Side-chain substitutions in a minibinder against pantothenate synthetase

The target is pantothenate synthetase from Campylobacterota, possibly a single domain of it: MIVARDISEFQRARALLGASVGFVPTMGALHAGHSSLIQQAKAHNEATIVSIFVNPTQFLEGEDWDAYPRQEMHDLAMCQSLGVDIVFMPTIEAMYGSDELAIMAPCKAGYVLEGATRPGHFGGMLQIVMKLLNLTRPTRAYFGKKDAQQLALIIKMVKEYFMNVKIVPCEIVRDESGLALSSRNAYLSTTQKVQALALSQSLHRASSLIEQNQLDCAILKEQILEVLQGVDRVDYAEIVNRNFEVIQTIDKNNTIILVAAYLGTTRLIDNLWV

The starting binder has 66 residues: DIIEKYKGFSALEIYRVGIEDLRKKIKEIASEPYSEADQLEIHFLTLQAKQEVHEIIEALKAAKEQ

Predicted structure:
């Protein structure tokens, strides 16, 4: 396994790989959700690249920034054990420059839901992903569905800029109770972990109603919000198409149901693709 | 003055401060739903914040090399 920390090192290591390359971009602090993505990349490609880049724009207010550097040895050990060929660990200075070109997120899809909570964030995210995809030149890039709005925007960017990469959406990895795996779960008390199940349970209720041919989005949102009464505060519950436009009737294979809620000061997100 | 204010900060810590300041500026000028004019101003504020962070990092690097 090659660990590259600057652009020149990475480009030399990349040049040794064949045509079939799987790419898994991460912020580090790897868990079973990330190992699932890496295993899929390994199964479908001759070589696998993992990036670990701590993007400062993705931290929530009050999160422990100091935790990330201490996980490098764990993250590298996991990548080694999974048979990753290259780990790319660029510095912030390598990825950002003065007076650089910038990507602006789409006016609607980039500024609602998560984009309303963090206005301007998705432009920065798209710019970093664009740089990583151009550097790694993968056949396939693997993203978890947990960050559904981010994933939808990446798919849009790749399509609109005619990029030669297949974006592979990967299912949310959950614990035994059904809670989506997240580094933020470490902030939850035992009681809050039980409360957090309301997110997945609300989506399960919506899924069951849709299977029974209830397609009215107003009724579905009411049922979702009823289940979410178990959380401390609901940030949003929305039903949108794949362009992040609000819809009134479920459009199968073109619908995403998204929830965001607080348990104390910890904010969790979850979603269902229909 | 910048060097004294940010003495001992890592690049990541400087970016965090810049992002917190950016979030405050955005709250002063706009709230959801964001108009197209708001989105353009948020974009320019973000570019200005990134440029300022880069300048602080370069200034600290230059001072350390003396």
């Amino acid at each position: 396994m090659i660990v590259a920390r600057d652009i020149s090192e990475f480009q030399r290591a990349r040049a040794l790989l064949g045509a079939s390359v799987g790419f898994v971009p991460t912020m580090g602090a790897l868990h079973a959700g990330h190992s699932s993505l890496i295993q899929q990349a390994k199964a479908h490609n001759e070589a696998t690249i993992v990036s670990i880049f701590v993007n400062p724009t993705q931290f929530l207010e009050g999160e422990d920034w100091d935790a990330y550097p201490r996980q490098e040895m764990h993250d590298l050990a996991m990548c080694q054990s999974l048979g990753v060929d290259i780990v790319f660990m660029p510095t912030i200075e390598a990825m950002y420059g003065s007076d650089e070109l910038a990507i602006m997120a789409p006016c609607k899809a980039g500024y609602v839901l998560e984009g309303a909570t963090r206005p301007g964030h998705f432009g920065g995210m798209l710019q970093i992903v664009m740089k990583l995809l151009n550097l790694t030149r993968p056949t396939r890039a693997y993203f978890g569905k947990k960050d559904a709005q981010q994933l939808a925007l990446i798919i849009k960017m790749v399509k609109e800029y005619f990029m030669n990469v297949k974006i592979v959406p990967c299912e949310i990895v959950r614990d035994e109770s059904g809670l989506a795996l997240s580094s933020r779960n470490a902030y939850l008390s035992t009681t809050q972990k039980v409360q957090a199940l309301a997110l997945s349970q609300s989506l399960h209720r919506a899924s069951s109603l849709i299977e029974q041919n209830q397609l009215d989005c107003a009724i579905l949102k009411e049922q979702i919000l009823e289940v979410l009464q178990g959380v401390d505060r609901v940030d949003y519950a929305e039903i949108v198409n794949r362009n992040f436009e609000v819809i009134q009737t479920i459009d199968k294979n073109n619908t995403i149901i998204l929830v965001a809620a607080y348990l104390g000061t910890t904010r969790l997100i979850d979603n269902l693709w229909v | 003055d910048i060097i004294e204010k940010y003495k001992g900060f890592s690049a990541l810590e400087i970016y965090r401060v810049g992002i917190e300041d950016l979030r405050k500026k955005i709250k002063e000028i706009a709230s959801e739903p964001y108009s197209e004019a708001d989105q353009l101003e948020i974009h320019f504020l973000t570019l200005q914040a990134k440029q300022e962070v880069h300048e602080i990092i370069e200034a600290l690097k230059a001072a350390k090399e003396q």

Every structure and binding outcome here is computed, not measured.

The first step makes H43L/Q51L, replacing two polar side chains in binder helix 3. Their original partners are unknown, because the starting design cannot be placed reliably on the target. With H43L/Q51L, predicted binding comes out weaker. The variant has no dependable placement either, so contacts offer no explanation. The starting design remains the baseline, the best design so far, on which each step builds.

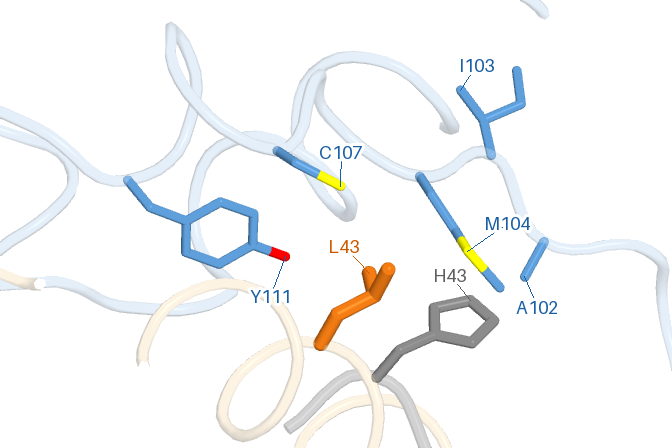
H43L is shown with the old side chain gray, the new one orange, and target A102, I103, M104, C107 and Y111 blue. Each close-up shows one of several predicted models, with close polar atoms joined by dashes; a bond that most other predictions lack is treated as absent in the text.

L12I/R23K/Y34M/E36I alters helix 2, helix 3 and the loop between them, again with no known partners. When these substitutions enter the binder, predicted affinity falls. The binding geometry stays unresolved, and they are dropped.

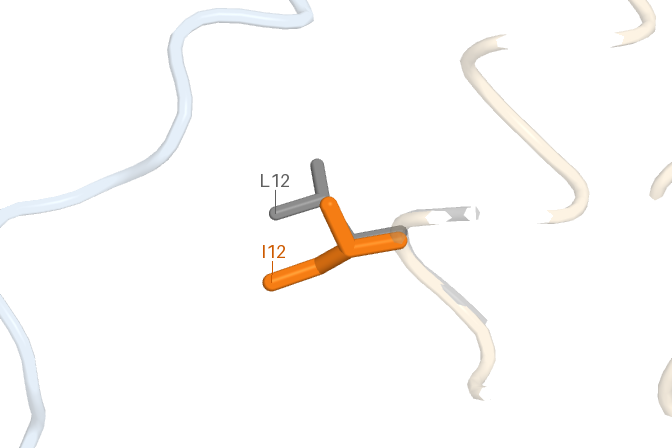
L12I is shown with the old binder laid onto the new pose and no target residue near enough to draw.

Consider I19Y/Q51R, in helices 2 and 3 of the same unplaced binder, which is predicted to improve binding. The complex now takes a defined shape: binder Y19 rests against target T57, while binder R51 finds no consistent partner. The broad aromatic ring may help seat helix 2, although neither substitution is tested alone. Both enter the baseline.

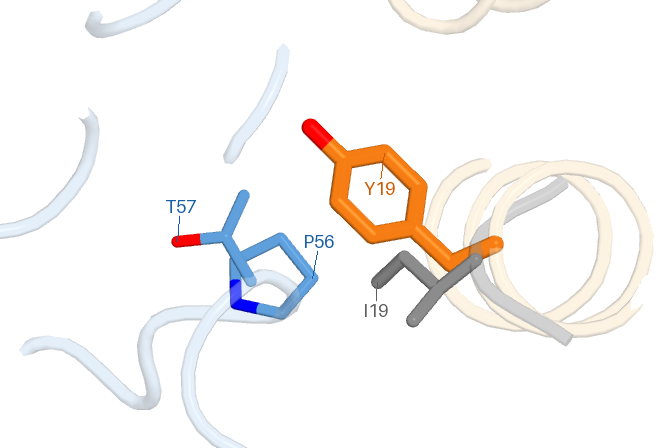
I19Y is shown beside target P56 and T57.

L12E/E58M replaces a leucine nestled among target P56, W65 and I92, and a glutamate that grazes target S98. Modelled binding by this variant trails that of the baseline, which stands. Binder E12 touches target V54 and W65, binder M58 has no lasting contact, and binder A11, Y15 and R23 lose target I92, T57 and E61, respectively. A carboxylate is costly to strip of water, so it probably suits this nonpolar patch poorly.

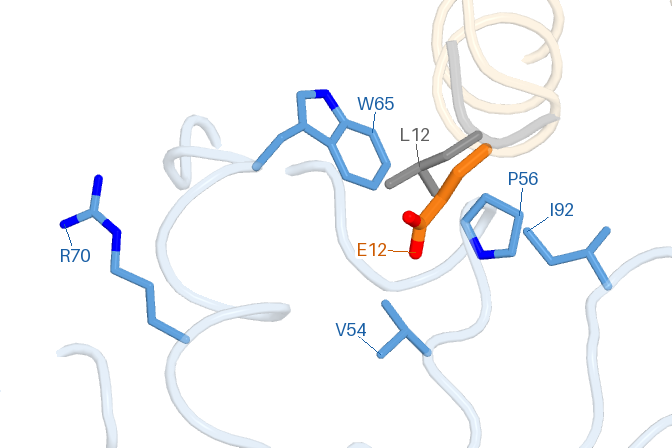
L12E is shown among target V54, P56, W65, R70 and I92.

The next step is A11F/Y19R/H54Y/E58Q. In the baseline, binder A11 meets target I92, Y19 meets target T57, H54 lies along target Y96, G97 and S98, and E58 brushes that same serine. The computed verdict is greatly reduced binding, and the set is discarded. No reliable arrangement survives. Larger rings at binder positions 11 and 54 may crowd the interface, but the four effects cannot be separated.

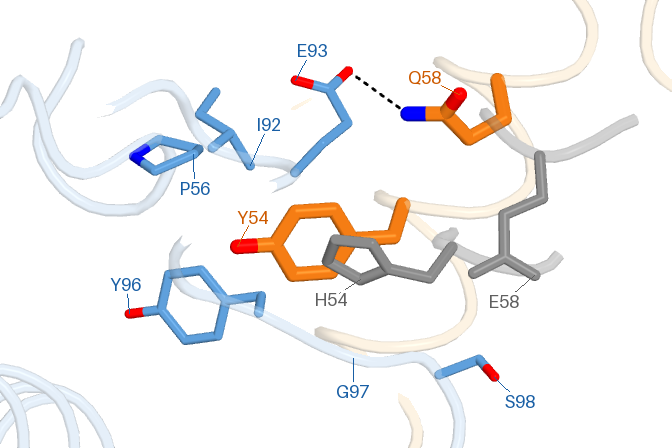
H54Y and E58Q are shown with target residues including I92, Y96, G97 and S98.

E32R/Y34R/E36K/L40F changes the loop and nearby helix 3. Binder E32 and Y34 share target A116, Y34 also reaches target P119, and binder E36 and L40 touch target C107 and M104, respectively. With these substitutions, predicted binding comes out far weaker than for the baseline, which is retained. The binder's position becomes uncertain. Two charge reversals, a lost loop ring and extra bulk in the helix are all possible causes.

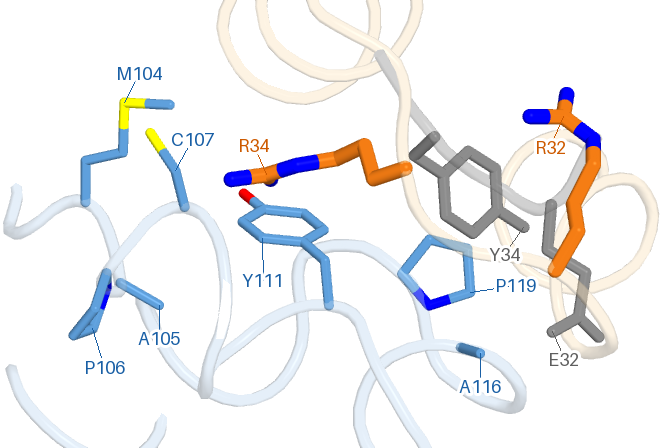
Y34R and E32R are laid onto the earlier design's pose, with target residues including Y111, A116 and P119.

L12R/H54K exchanges the leucine against target P56, W65 and I92 and the histidine against target Y96, G97 and S98. When this pair enters the binder, predicted affinity falls sharply, and neither is kept. The variant cannot be placed with confidence. Long, charged side chains plausibly make poor replacements for a compact hydrocarbon and a flat ring, though either change could dominate.

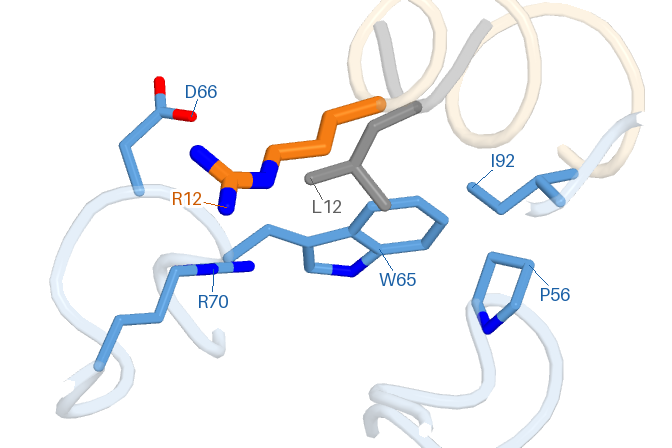
L12R is laid onto the earlier design's pose near target P56, W65, D66, R70 and I92.

Y15W/K27H/Q39Y/E58S spans helices 2 and 3. Binder Y15 sits among target P56, T57, W65, I92 and Y96, and K27 forms a salt bridge with target E61. Binder Q39 lies against target C107 and Y111, hydrogen bonding to the former's backbone, while E58 skims target S98. Taken together, the substitutions tend to worsen predicted binding and are set aside. No trustworthy geometry emerges, so overcrowding by the larger side chains at 15 and 39 is only a conjecture.

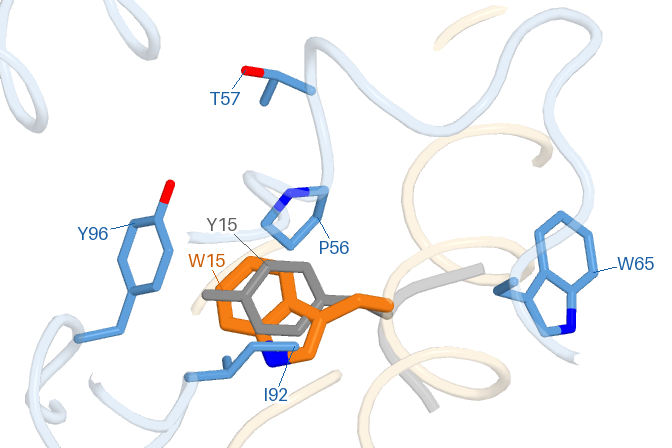
Y15W is shown among target P56, T57, W65, I92 and Y96.

G18I/T46Y enlarges two residues, in helices 2 and 3, that have no consistent contact with the target. Modelled binding by this variant far surpasses that of the baseline, and both substitutions are carried forward. Binder Y46 lies against target G120 and hydrogen bonds to the backbone of target P119, while binder Y34 gains a hydrogen bond to the backbone of target A116. Glycine leaves the target's main chain exposed, which likely suits a flat ring. Binder I18 finds no steady partner but may contribute by stiffening its helix.

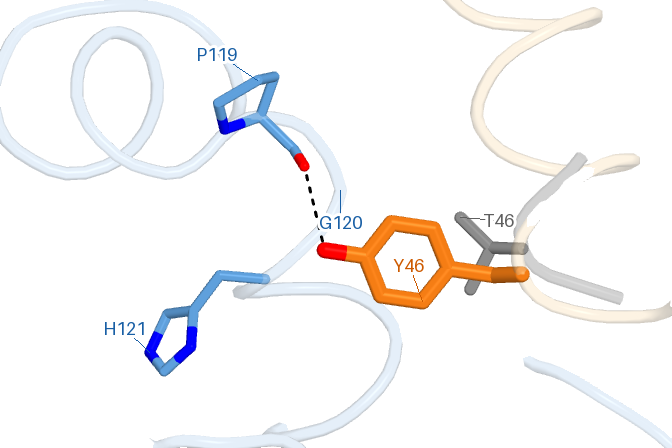
T46Y is shown beside target P119, G120 and H121.

E32K/I42F replaces a loop glutamate in light contact with target A116 and a helix 3 isoleucine resting on target P119. The computed verdict is greatly reduced binding, so the baseline holds. The complex loses its defined arrangement. A phenyl ring may fit poorly against the proline, or the loop may tolerate positive charge badly.

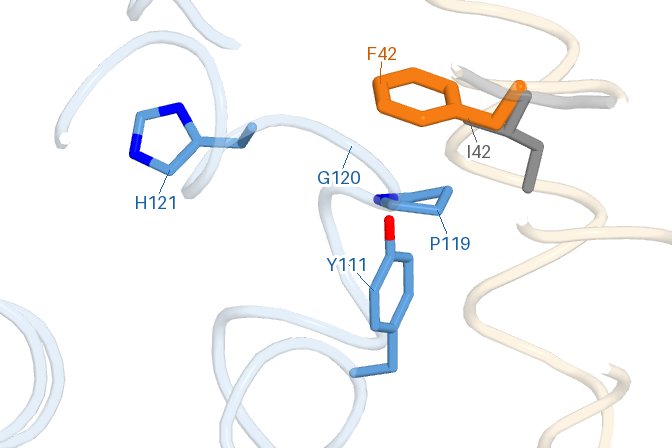
I42F is laid onto the earlier design's pose near target Y111, P119, G120 and H121.

Q39F/L40F concerns neighbors in helix 3: the glutamine against target C107 and Y111, and the leucine against target M104. With both substitutions, predicted binding comes out far weaker, and they are dropped. The rings keep those partners, but the hydrogen bond to the target C107 backbone disappears, as does the contact of binder E36 with that cysteine. A phenylalanine side chain cannot replace this bond, and its extra nonpolar surface apparently does not compensate.

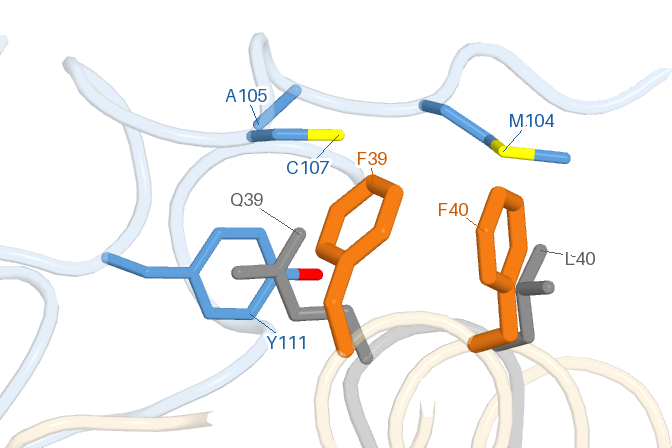
Q39F and L40F are shown with target M104, A105, C107 and Y111.

K27Y/I42Y replaces a lysine that has no steady partner in the current baseline, and the isoleucine on target P119. When both tyrosines enter the binder, predicted affinity falls steeply, leaving the baseline in place. Binder Y27 is unengaged and Y42 still touches the proline. Binder R16 gains a salt bridge with target D66 and L47 reaches target A102, but binder Y34 loses its hydrogen bond. Contacts alone do not explain so large a decline, although both variants with a ring at 42 fare badly.

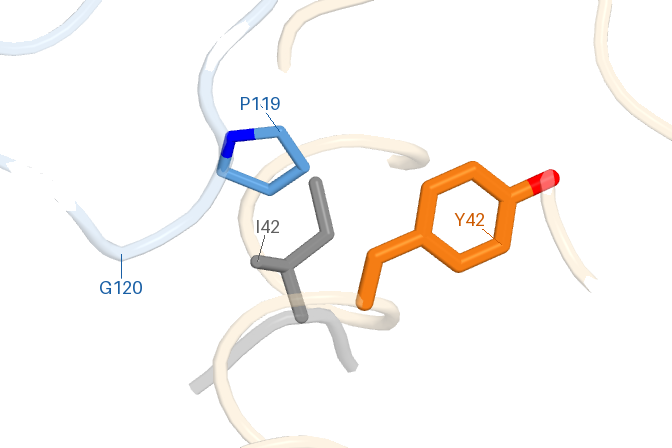
I42Y is shown beside target P119 and G120.

Binder Y19 rests on target T57, and binder Y46 engages target P119 and G120. Consider Y19H/Y46G, which is predicted to worsen binding greatly and is not adopted. Binder H19 retains the threonine contact, but G46 loses both partners, and binder K50 stops lying against target E100. Removal of the ring at 46 is the likelier cause, though the histidine may contribute.

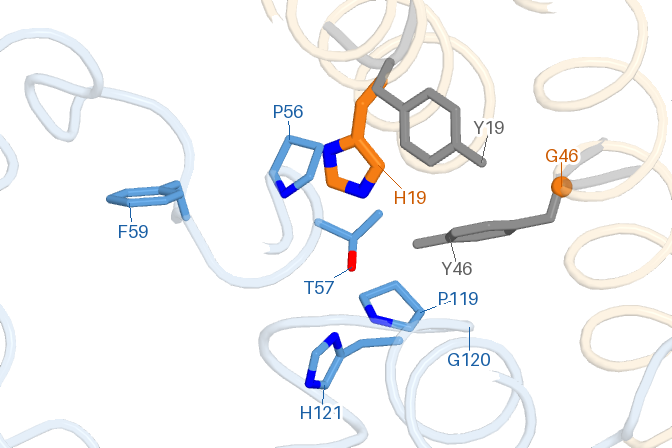
Y46G and Y19H are shown with target residues including T57, P119 and G120.

L12V/Y46W shortens the side chain among target P56, W65 and I92 and enlarges the ring at target P119 and G120. Modelled binding by this variant trails that of the baseline, which is kept. Binder W46 preserves the tyrosine's interactions and adds target T57 and H121. Binder V12, however, reaches only target W65, and binder A11, Y15 and H54 lose target I92, T57 and Y96, respectively. Valine may underfill its patch, or tryptophan may shift the binder.

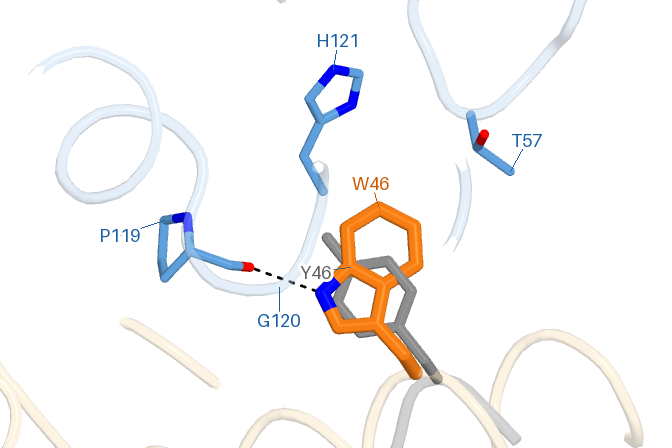
Y46W is shown with target T57, P119, G120 and H121.

A11M/K27R changes the alanine against target I92 and an unengaged lysine, both in helix 2. The computed verdict is reduced binding, and the pair is left behind. Binder M11 touches target I92 and E93, L12 gains target F59, and R27 remains without a partner. Binder R23 now approaches target R118, so repulsion between like charges may outweigh the added packing.

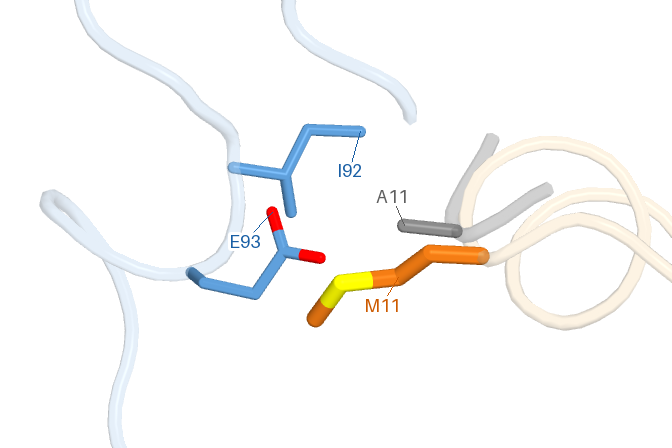
A11M is shown beside target I92 and E93.

Y19F/Y34F removes two hydroxyl groups. Binder Y19 touches target T57, while Y34 touches target Y111, A116 and P119 and hydrogen bonds to the alanine's backbone. With this pair, predicted binding comes out about equal to the baseline, which stays. Binder F19 keeps target T57, and F34 keeps target A116 and P119 without the hydrogen bond. Binder Y46 gains target H121, while binder Y15, E36 and K50 lose some packing. The rings seem to matter more than their hydroxyls.

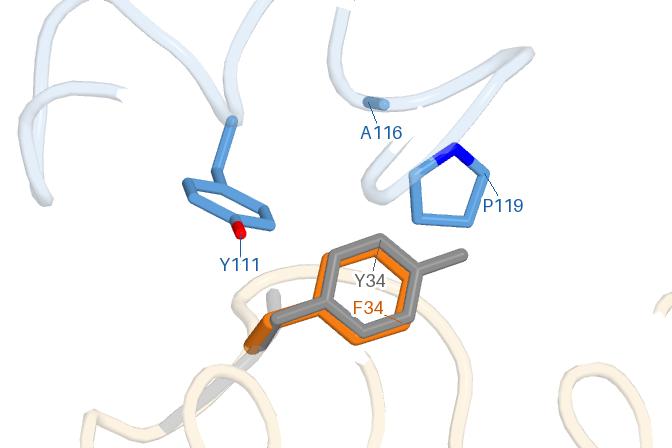
Y34F is shown with target Y111, A116 and P119.

In E20K/L22A/Q39K/E58D, only the glutamine starts with steady partners, target C107 and Y111. When these substitutions enter the binder, predicted affinity rises, and all are kept. Binder K20 forms a salt bridge with target E61, and K39 preserves the glutamine's packing and backbone hydrogen bond; binder A22 and D58 remain unengaged. Binder L47 gains target A102, while Y15 loses target T57 and Y46 loses its hydrogen bond. The new charge pair plausibly helps, and lysine, unlike phenylalanine, can donate a hydrogen bond at 39, but no substitution is isolated.

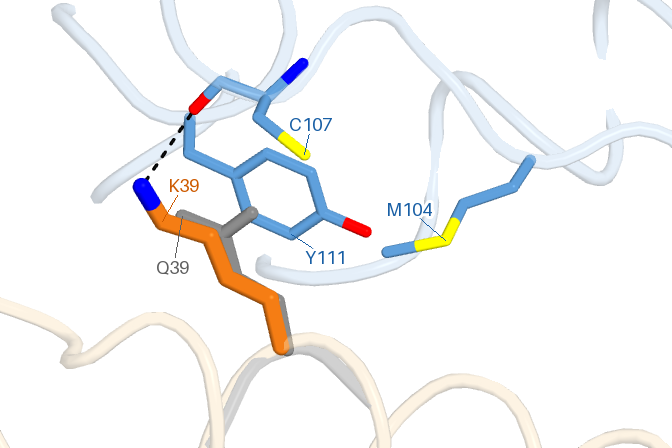
Q39K is shown with target M104, C107 and Y111.

The best design carries G18I/I19Y/E20K/L22A/Q39K/T46Y/Q51R/E58D. It has a confidently modelled interface and is predicted to bind far better than the start.

Its sequence is: DIIEKYKGFSALEIYRVIYKDARKKIKEIASEPYSEADKLEIHFLYLQAKREVHEIIDALKAAKEQ

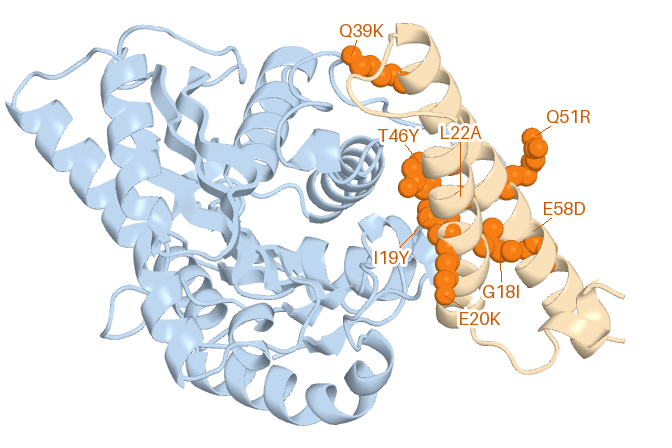
The final complex is shown with the target pale blue, the binder pale orange and side chains that differ from the start as orange spheres.

On binder helix 2, the predictions favor a small A11, an aliphatic L12 and an aromatic Y15 against the nonpolar patch of target P56, W65 and I92. Beside them, tyrosine or phenylalanine at 19 covers target T57, and the positive R16 and K20 pair with target D66 and E61.

In the binder's loop and helix 3, they favor rings at 34 and 46, with isoleucine at 42, over target A116, P119 and G120. Position 39 appears to suit a flexible hydrogen bond donor for the backbone of target C107. Binder L40, H43 and L47 cover target A102 and M104, while binder K50, R51 and H54 follow the target loop from Y96 to E100, the lysine pairing with that glutamate.

The predictions disfavor variants with charge or a shorter side chain at binder position 12, bulk at 11, positive charge at 32, rings at 39, 40 or 42, glycine at 46, or a replacement for H54. Because the substitutions always come in groups, each of these preferences remains an inference.